A binder at this site had to cover exposed hydrophobic side chains while also satisfying the polar groups around them. The target was a CobE/GbiG C-terminal domain-containing protein from Alphaproteobacteria, and the site spanned a helical surface and a neighbouring strand. The binder was a nanobody, numbered here sequentially along its chain, as is the target. All structures and changes in binding were computed, and none was measured.

Target sequence: MIAGIGFKSTVTITSFNELFESYIKRYSAFTVATSKEKAINAVFLKFVSTNHLKLVQIEEDAIYNIITPTVSHLSKKFKNVGSFCEAAALAAGGSASKIICERKISSDRLATIAIAETDGD

Starting nanobody, the first lead: QVQLQESGGGLVQAGGSLRLSCAASGSISDDDLVGWYRQAPGKQREFVAISVQGVTFEAGSVKGRFTISRDNAKNTVYLQMNSLEPEDTAVYYCNVFKGGKDYWGQGTQVTVSA

Backbone model:
């Protein structure tokens, strides 16, 4: 199980703790994925550290190729993916992964999550 | 509680290199967030490099010149600084985030002369 996570630069620890209690624990999705650009956010990294989560960084163009309806084979394979967090979860899970929890948003609207099931689990 | 002791600062000519060390009084695990920050006179403290779970992040201004590393067996964090420039002159601070708390060293002065 992999959690794809998106967030605004103004995200708080409360935003992430809500997603942890509501989704990460429920799905046992203790591997979290986001883009390299987002992964340097101090609040996010402290959240990862505090909860002993496994961090996976995704290249920005891998996420872009899944979201964008171009000639990319990843975009074609994941036809219904329209969000950053879903794309990050699928990119980290690999070609055999599928979304089992679609995009959810924190109450303060500062962070998003999606859960992917991986074939190797 | 973690106590941090920086060393390896000093005066160096432009183009030179320094290696900063930060010894921690307690164990550091891969899940602990470690980092280096710096503060030049009259400026805010700024991010230099951080690491968690073997993944490293460097500020754009030091990318390709500075490398963060750590040796968990020695409870030590390093900053290798190459191709130093006068603009790198600052007090460098070691940081460890462990158990939900930030720990800071006292800082070590790095001075780069032209």
């Amino acid at each position: 199980m992999i959690a794809g996570i998106g967030f605004k630069s103004t995200v708080t620890i409360t935003s992430f703790n809500e997603l942890f209690e509501s989704y990460i624990k429920r799905y046992s999705a203790f591997t979290v994925a986001t883009s390299k650009e987002k992964a340097i956010n101090a609040v996010f990294l402290k959240f990862v550290s505090t909860n002993h989560l496994k961090l996976v960084q995704i290249e920005e163009d891998a996420i872009y190729n899944i979201i964008t309806p171009t000639v990319s084979h990843l975009s074609k394979k994941f036809k219904n993916v329209g969000s950053f967090c879903e794309a990050a979860a699928l990119a980290a899970g690999g070609s055999a992964s599928k979304i089992i929890c679609e995009r959810k948003i924190s109450s303060d609207r500062l962070a998003t999550i999606a859960i992917a099931e991986t074939d190797g689990d | 509680q973690v106590q941090l002791q920086e060393s390896g600062g000093g005066l160096v000519q432009a183009g030179g290199s320094l290696r900063l060390s930060c010894a921690a009084s307690g164990s550091i695990s891969d899940d602990d967030l470690v980092g280096w920050y710096r503060q030049a006179p009259g400026k805010q403290r700024e991010f230099v490099a951080i690491s968690v779970q073997g993944v490293t992040f460097e500020a754009g201004s030091v990318k390709g010149r500075f490398t963060i590393s750590r040796d968990n067996a020695k409870n030590t964090v390093y900053l290798q600084m190459n191709s130093l420039e006068p603009e790198d002159t600052a007090v460098y601070y070691c940081n460890v985030f462990k158990g939900g708390k930030d720990y800071w060293g006292q800082g070590t002065q790095v001075t780069v002369s032209a």

## Variant 1: D31T/F57L

The binder's Asp31, in CDR1, hydrogen-bonded to target Ser49 and His52, while its Phe57, in CDR2, lay against target Ala39, Ile40, Leu45 and Gln57. Replacing both was predicted to be deleterious. No reliable binding mode emerged, and the loss could not be assigned to either substitution.

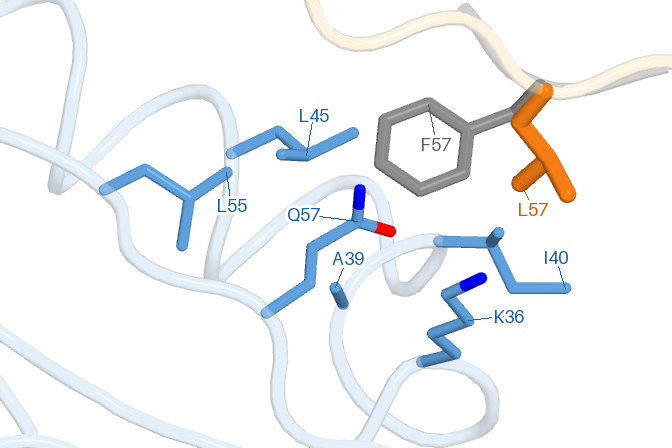
F57L overlaid on the lead's pose near target Ala39, Ile40, Leu45 and Gln57, with the old side chain gray, the new one orange and target residues blue. Dashes in these pictures mark polar contacts in a single prediction; some don't hold up in repeat predictions, and the text doesn't count them.

## Variant 2: D31T

Here only Asp31 changed, a residue that made a backbone hydrogen bond with target Ser49 and both bonded to and rested against target His52. Predicted affinity fell, and the complex became uncertain. In this background, the carboxylate may have helped hold the histidine.

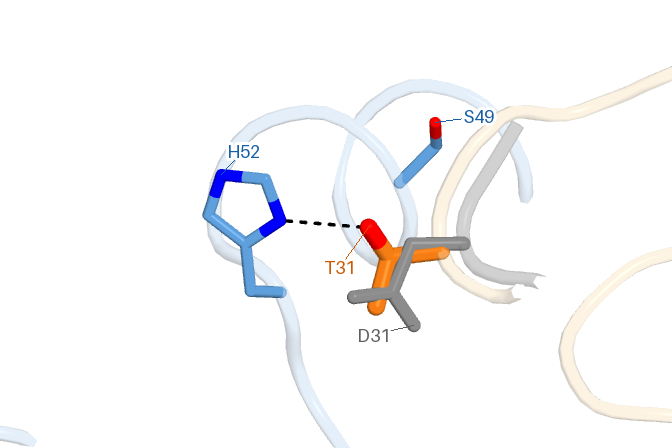
D31T beside target Ser49 and His52.

## Variant 3: F97N

Phe97, in the binder's CDR3, leaned on target Lys46 and Ser49. The asparagine variant ranked lower and could not be placed with confidence. A small amide probably could not replace the ring's broad contact with the lysine's hydrocarbon stem.

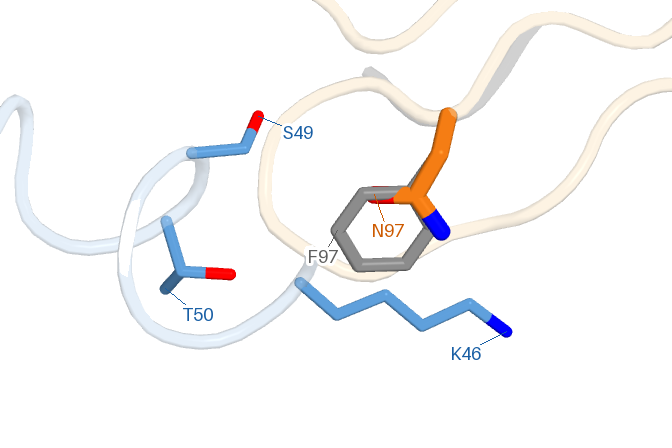
F97N overlaid on the lead's pose near target Lys46, Ser49 and Thr50.

## Variant 4: D31S/L33R

This pair altered two CDR1 residues: Asp31, the partner of target Ser49 and His52, and Leu33, which covered target Leu45. The result was a predicted loss, with no dependable structure. Either the missing carboxylate or the new charge beside a leucine could have contributed.

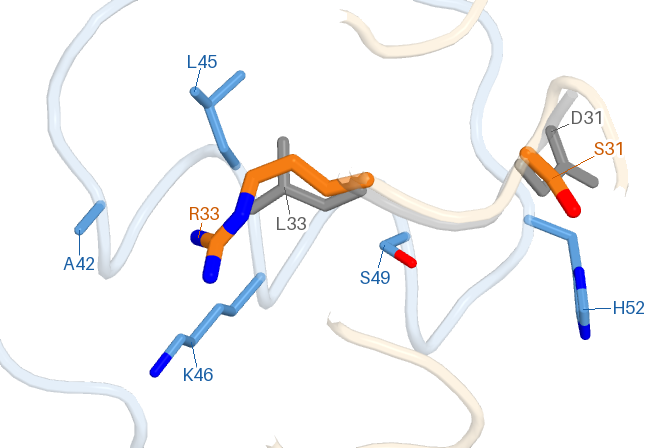
D31S/L33R overlaid on the lead's pose near target Leu45, Lys46, Ser49 and His52.

## Variant 5: L33M

Methionine kept binder position 33 hydrophobic, where leucine had touched target Leu45. Predicted affinity dropped, and the binding mode was unresolved. Leucine's branched shape may have fitted better than a flexible, straight chain.

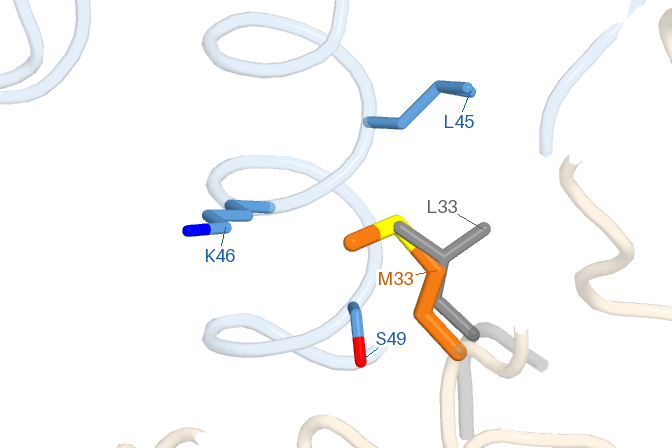
L33M beside target Leu45, Lys46 and Ser49.

## Variant 6: Q53R

The binder's Gln53, in CDR2, hydrogen-bonded to the backbone of target Leu53 and Leu55. Arginine was predicted to be deleterious and gave no trustworthy pose. An amide can both donate and accept hydrogen bonds, whereas the longer arginine side chain only donates, which may have suited that backbone less well.

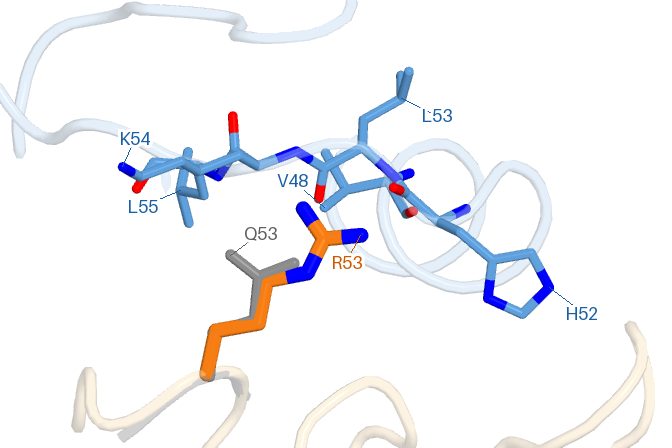
Q53R overlaid on the lead's pose near target Leu53, Lys54 and Leu55.

## Variant 7: Q53N

Asparagine preserved the amide with which Gln53 reached the backbone of target Leu53 and Leu55, on a chain one carbon shorter. This variant ranked below the current lead, its placement doubtful. Reach probably mattered as well as chemistry.

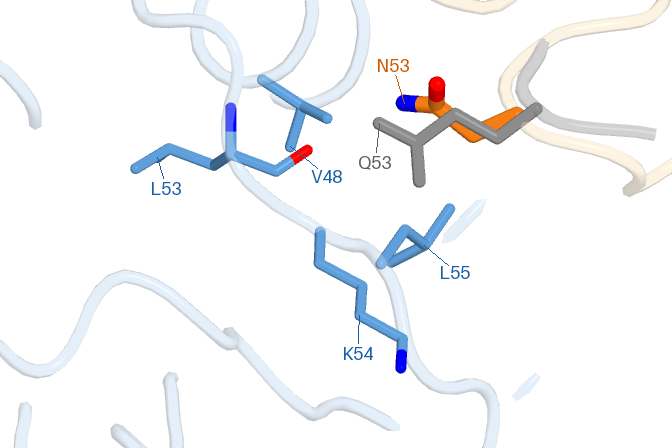
Q53N overlaid on the lead's pose near target Val48, Leu53 and Leu55.

## Variant 8: F97P

Proline replaced the binder ring that met target Lys46 and Ser49. A predicted loss followed, without a settled complex. Proline offers less surface and restricts the backbone, so it may have disturbed CDR3 as well.

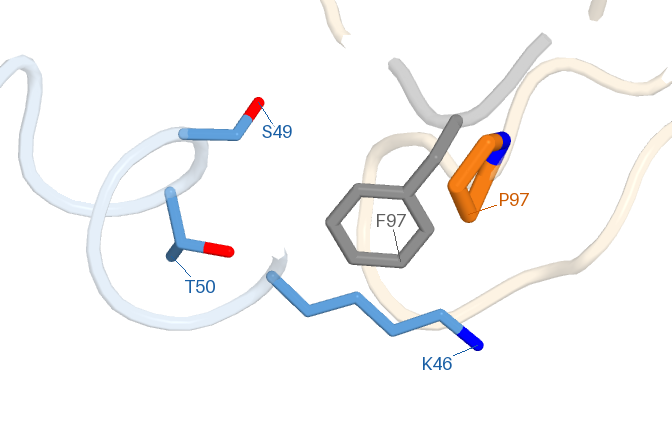
F97P overlaid on the lead's pose near target Lys46, Ser49 and Thr50.

## Variant 9: L33D

This substitution put a carboxylate where the binder's Leu33 had met target Leu45. Predicted affinity declined, and no convincing pose was found. Stripping water from a charge against a nonpolar surface is costly, and nearby target Lys46 apparently did not compensate.

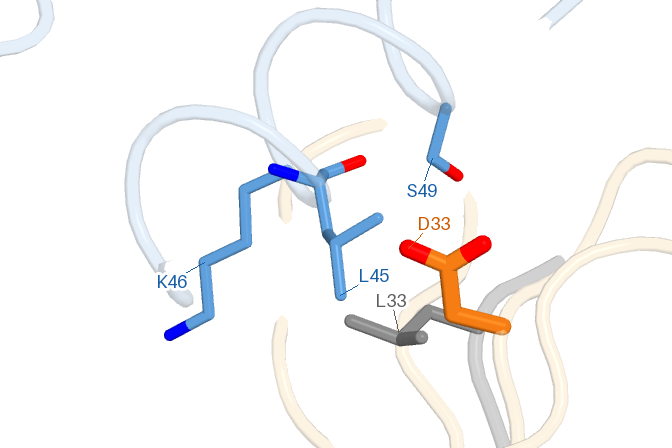
L33D overlaid on the lead's pose near target Leu45, Lys46 and Ser49.

## Variant 10: F97E

Phe97 lay along target Lys46 and Ser49, and glutamate offered a charge opposite to the lysine's. It ranked lower, leaving the interface undefined. That lysine already formed a salt bridge with binder Asp102, so a second acid probably added less than the ring had supplied.

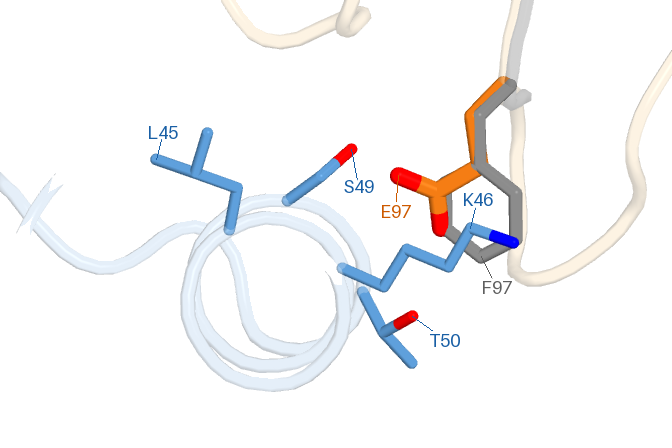
F97E overlaid on the lead's pose near target Leu45, Lys46 and Ser49.

## Variant 11: L33R

Arginine alone now replaced Leu33, the binder residue against target Leu45. It was predicted to be deleterious, with no secure placement. A long cation likely fitted poorly between that leucine and the positive target Lys46.

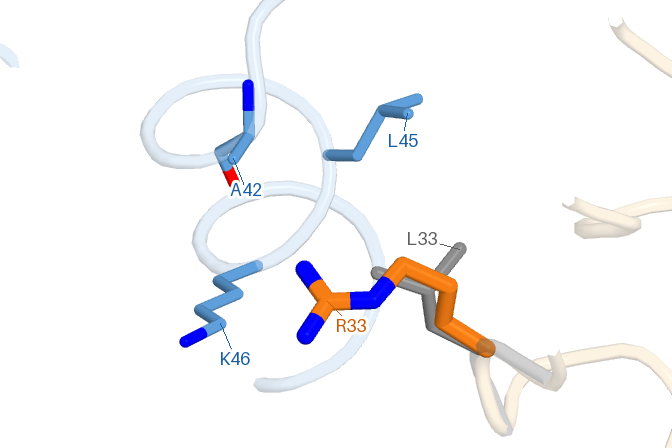
L33R overlaid on the lead's pose near target Ala42, Leu45 and Lys46.

## Variant 12: L33Q

Glutamine brought an uncharged polar group to Leu33's contact with target Leu45. Predicted affinity fell, and the pose was unreliable. Taken together, the variants here suggested a need for both nonpolar character and leucine's shape.

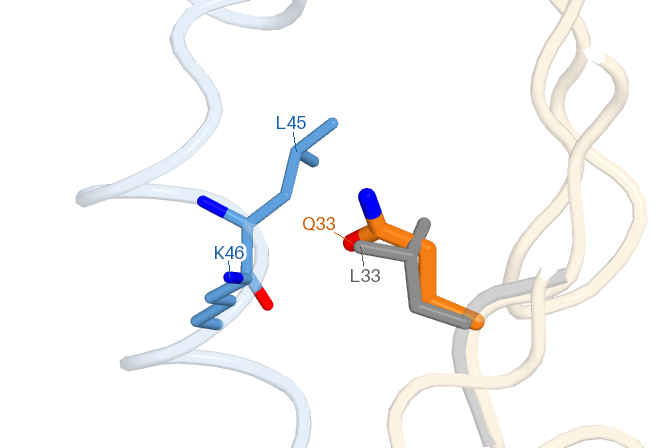
L33Q overlaid on the lead's pose near target Leu45 and Lys46.

## Variant 13: E58Y

Glu58, in the binder's CDR2, had no consistent contact with the target. Tyrosine was predicted to be beneficial, and this variant became the current lead. Tyr58 only grazed target Ile40, but the binder's framework residue Phe47 now settled against that isoleucine. The benefit may therefore have been indirect, through better seating on the hydrophobic patch.

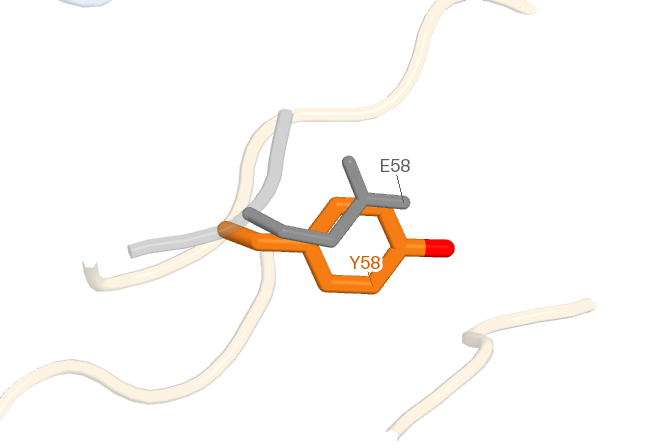
E58Y, with no target residue near enough to be drawn.

## Variant 14: F57L

On the lead carrying E58Y, leucine replaced Phe57, which had spanned target Ala39, Ile40, Leu45 and Gln57. The predicted loss was large, and no credible complex remained. Leucine is hydrophobic too, but was probably too small to cover the same surface.

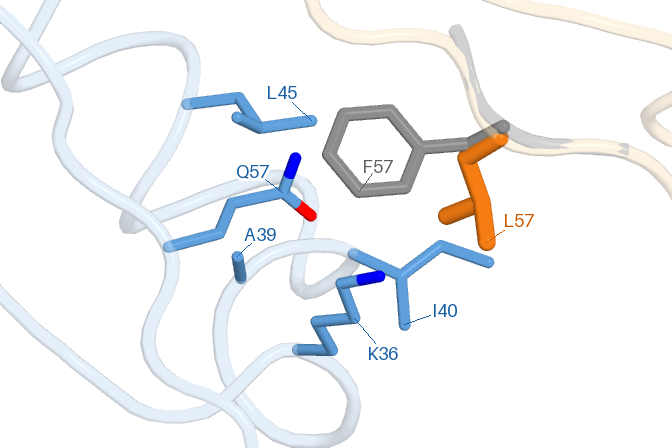
F57L overlaid on the lead's pose near target Ala39, Ile40, Leu45 and Gln57.

## Variant 15: Q53M

Methionine resembled the binder's Gln53 in length but lacked the amide that bonded to the backbone of target Leu53 and Leu55. Predicted affinity fell sharply, and the binding mode was left in doubt. Alongside the arginine and asparagine variants, this pointed to a need for an amide at glutamine's reach.

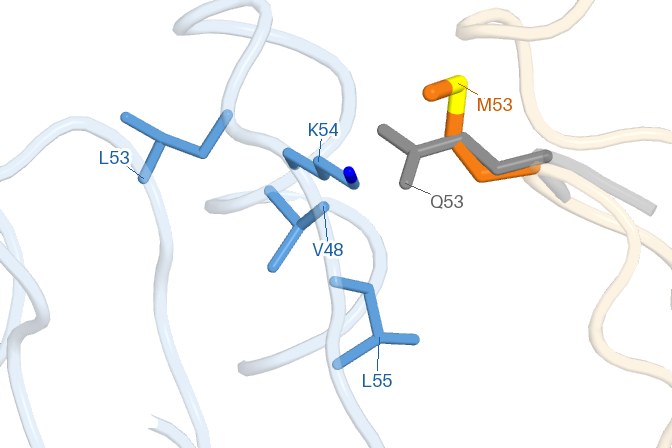
Q53M overlaid on the lead's pose near target Leu53, Lys54 and Leu55.

## Variant 16: G54E

Gly54, in the binder's CDR2, made no lasting contact with the target. Glutamate brought a predicted gain and was carried forward with E58Y in the current lead. Glu54 formed no persistent contact either, so the contacts did not explain the result.

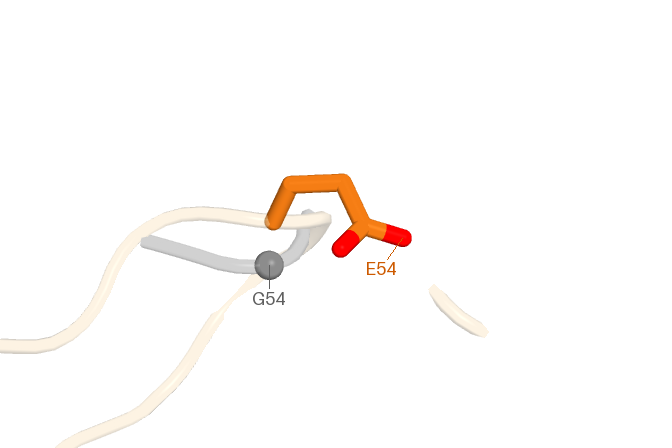
G54E, with no target residue near enough to be drawn.

## Variant 17: D31T/V52Y

The binder's Asp31 engaged target Ser49 and His52, while its Val52, in CDR2, only brushed target Leu45 and Leu55. The double variant ranked far higher than the current lead and replaced it. Thr31 kept the aspartate's contacts. Tyr52 hydrogen-bonded to the backbone of target Val48 and Leu53 and nestled against target Val48, Ser49 and Leu55. A larger ring tipped with a hydroxyl plausibly suited this mix of nonpolar surface and backbone groups. However, V52Y was never tried alone, and D31T had been predicted to be deleterious on the starting design, so the gain could be credited only to the pair.

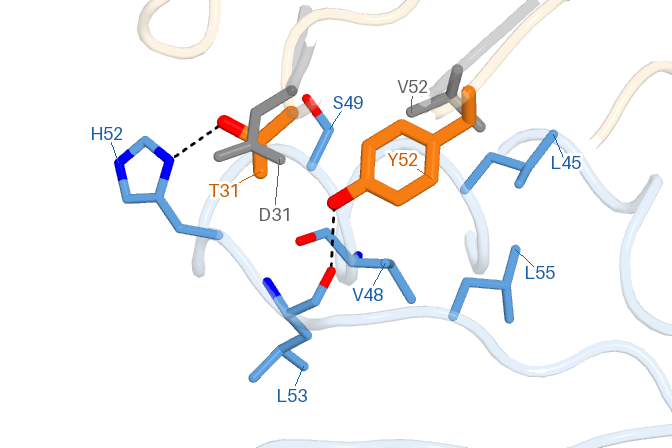
D31T/V52Y beside target Val48, Ser49, His52, Leu53 and Leu55.

## The resulting design

The best design overall carried D31T/V52Y/G54E/E58Y. It ranked far above the starting nanobody, and its interface was predicted with confidence.

Final sequence: QVQLQESGGGLVQAGGSLRLSCAASGSISDTDLVGWYRQAPGKQREFVAISYQEVTFYAGSVKGRFTISRDNAKNTVYLQMNSLEPEDTAVYYCNVFKGGKDYWGQGTQVTVSA

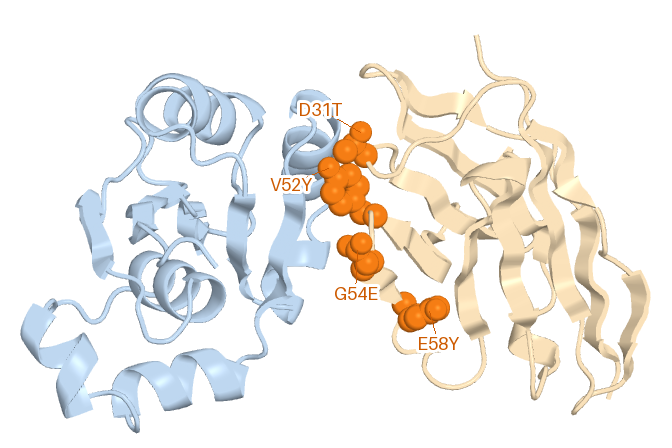
The whole final complex, with the target pale blue, the binder pale orange and side chains that differ from the start as orange spheres.

## What this target wants from a binder

The predictions favored well-fitted nonpolar side chains over the target's helical surface: binder Phe57 across target Ala39, Ile40 and Leu45, binder Leu33 on target Leu45, and binder Phe97 along target Lys46 and Ser49. Binder Asp102 paired with that lysine and binder Val55 touched target Gln57, though neither was varied.

At the target's loop and strand, they favored hydrogen bonds to the backbone, supplied by binder Gln53 and Tyr52. Tyr52 was favored in combination with Thr31, which faced target Ser49 and His52. At the margins, binder Tyr58 was preferred and came with framework contact to target Ile40, while binder Glu54 was preferred for no visible reason.

The predictions argued against shrinking binder Phe57, trading away the ring at 97, putting polar, charged or straight chains at 33, altering the length or amide of Gln53, and replacing Asp31 with threonine on its own in the starting design.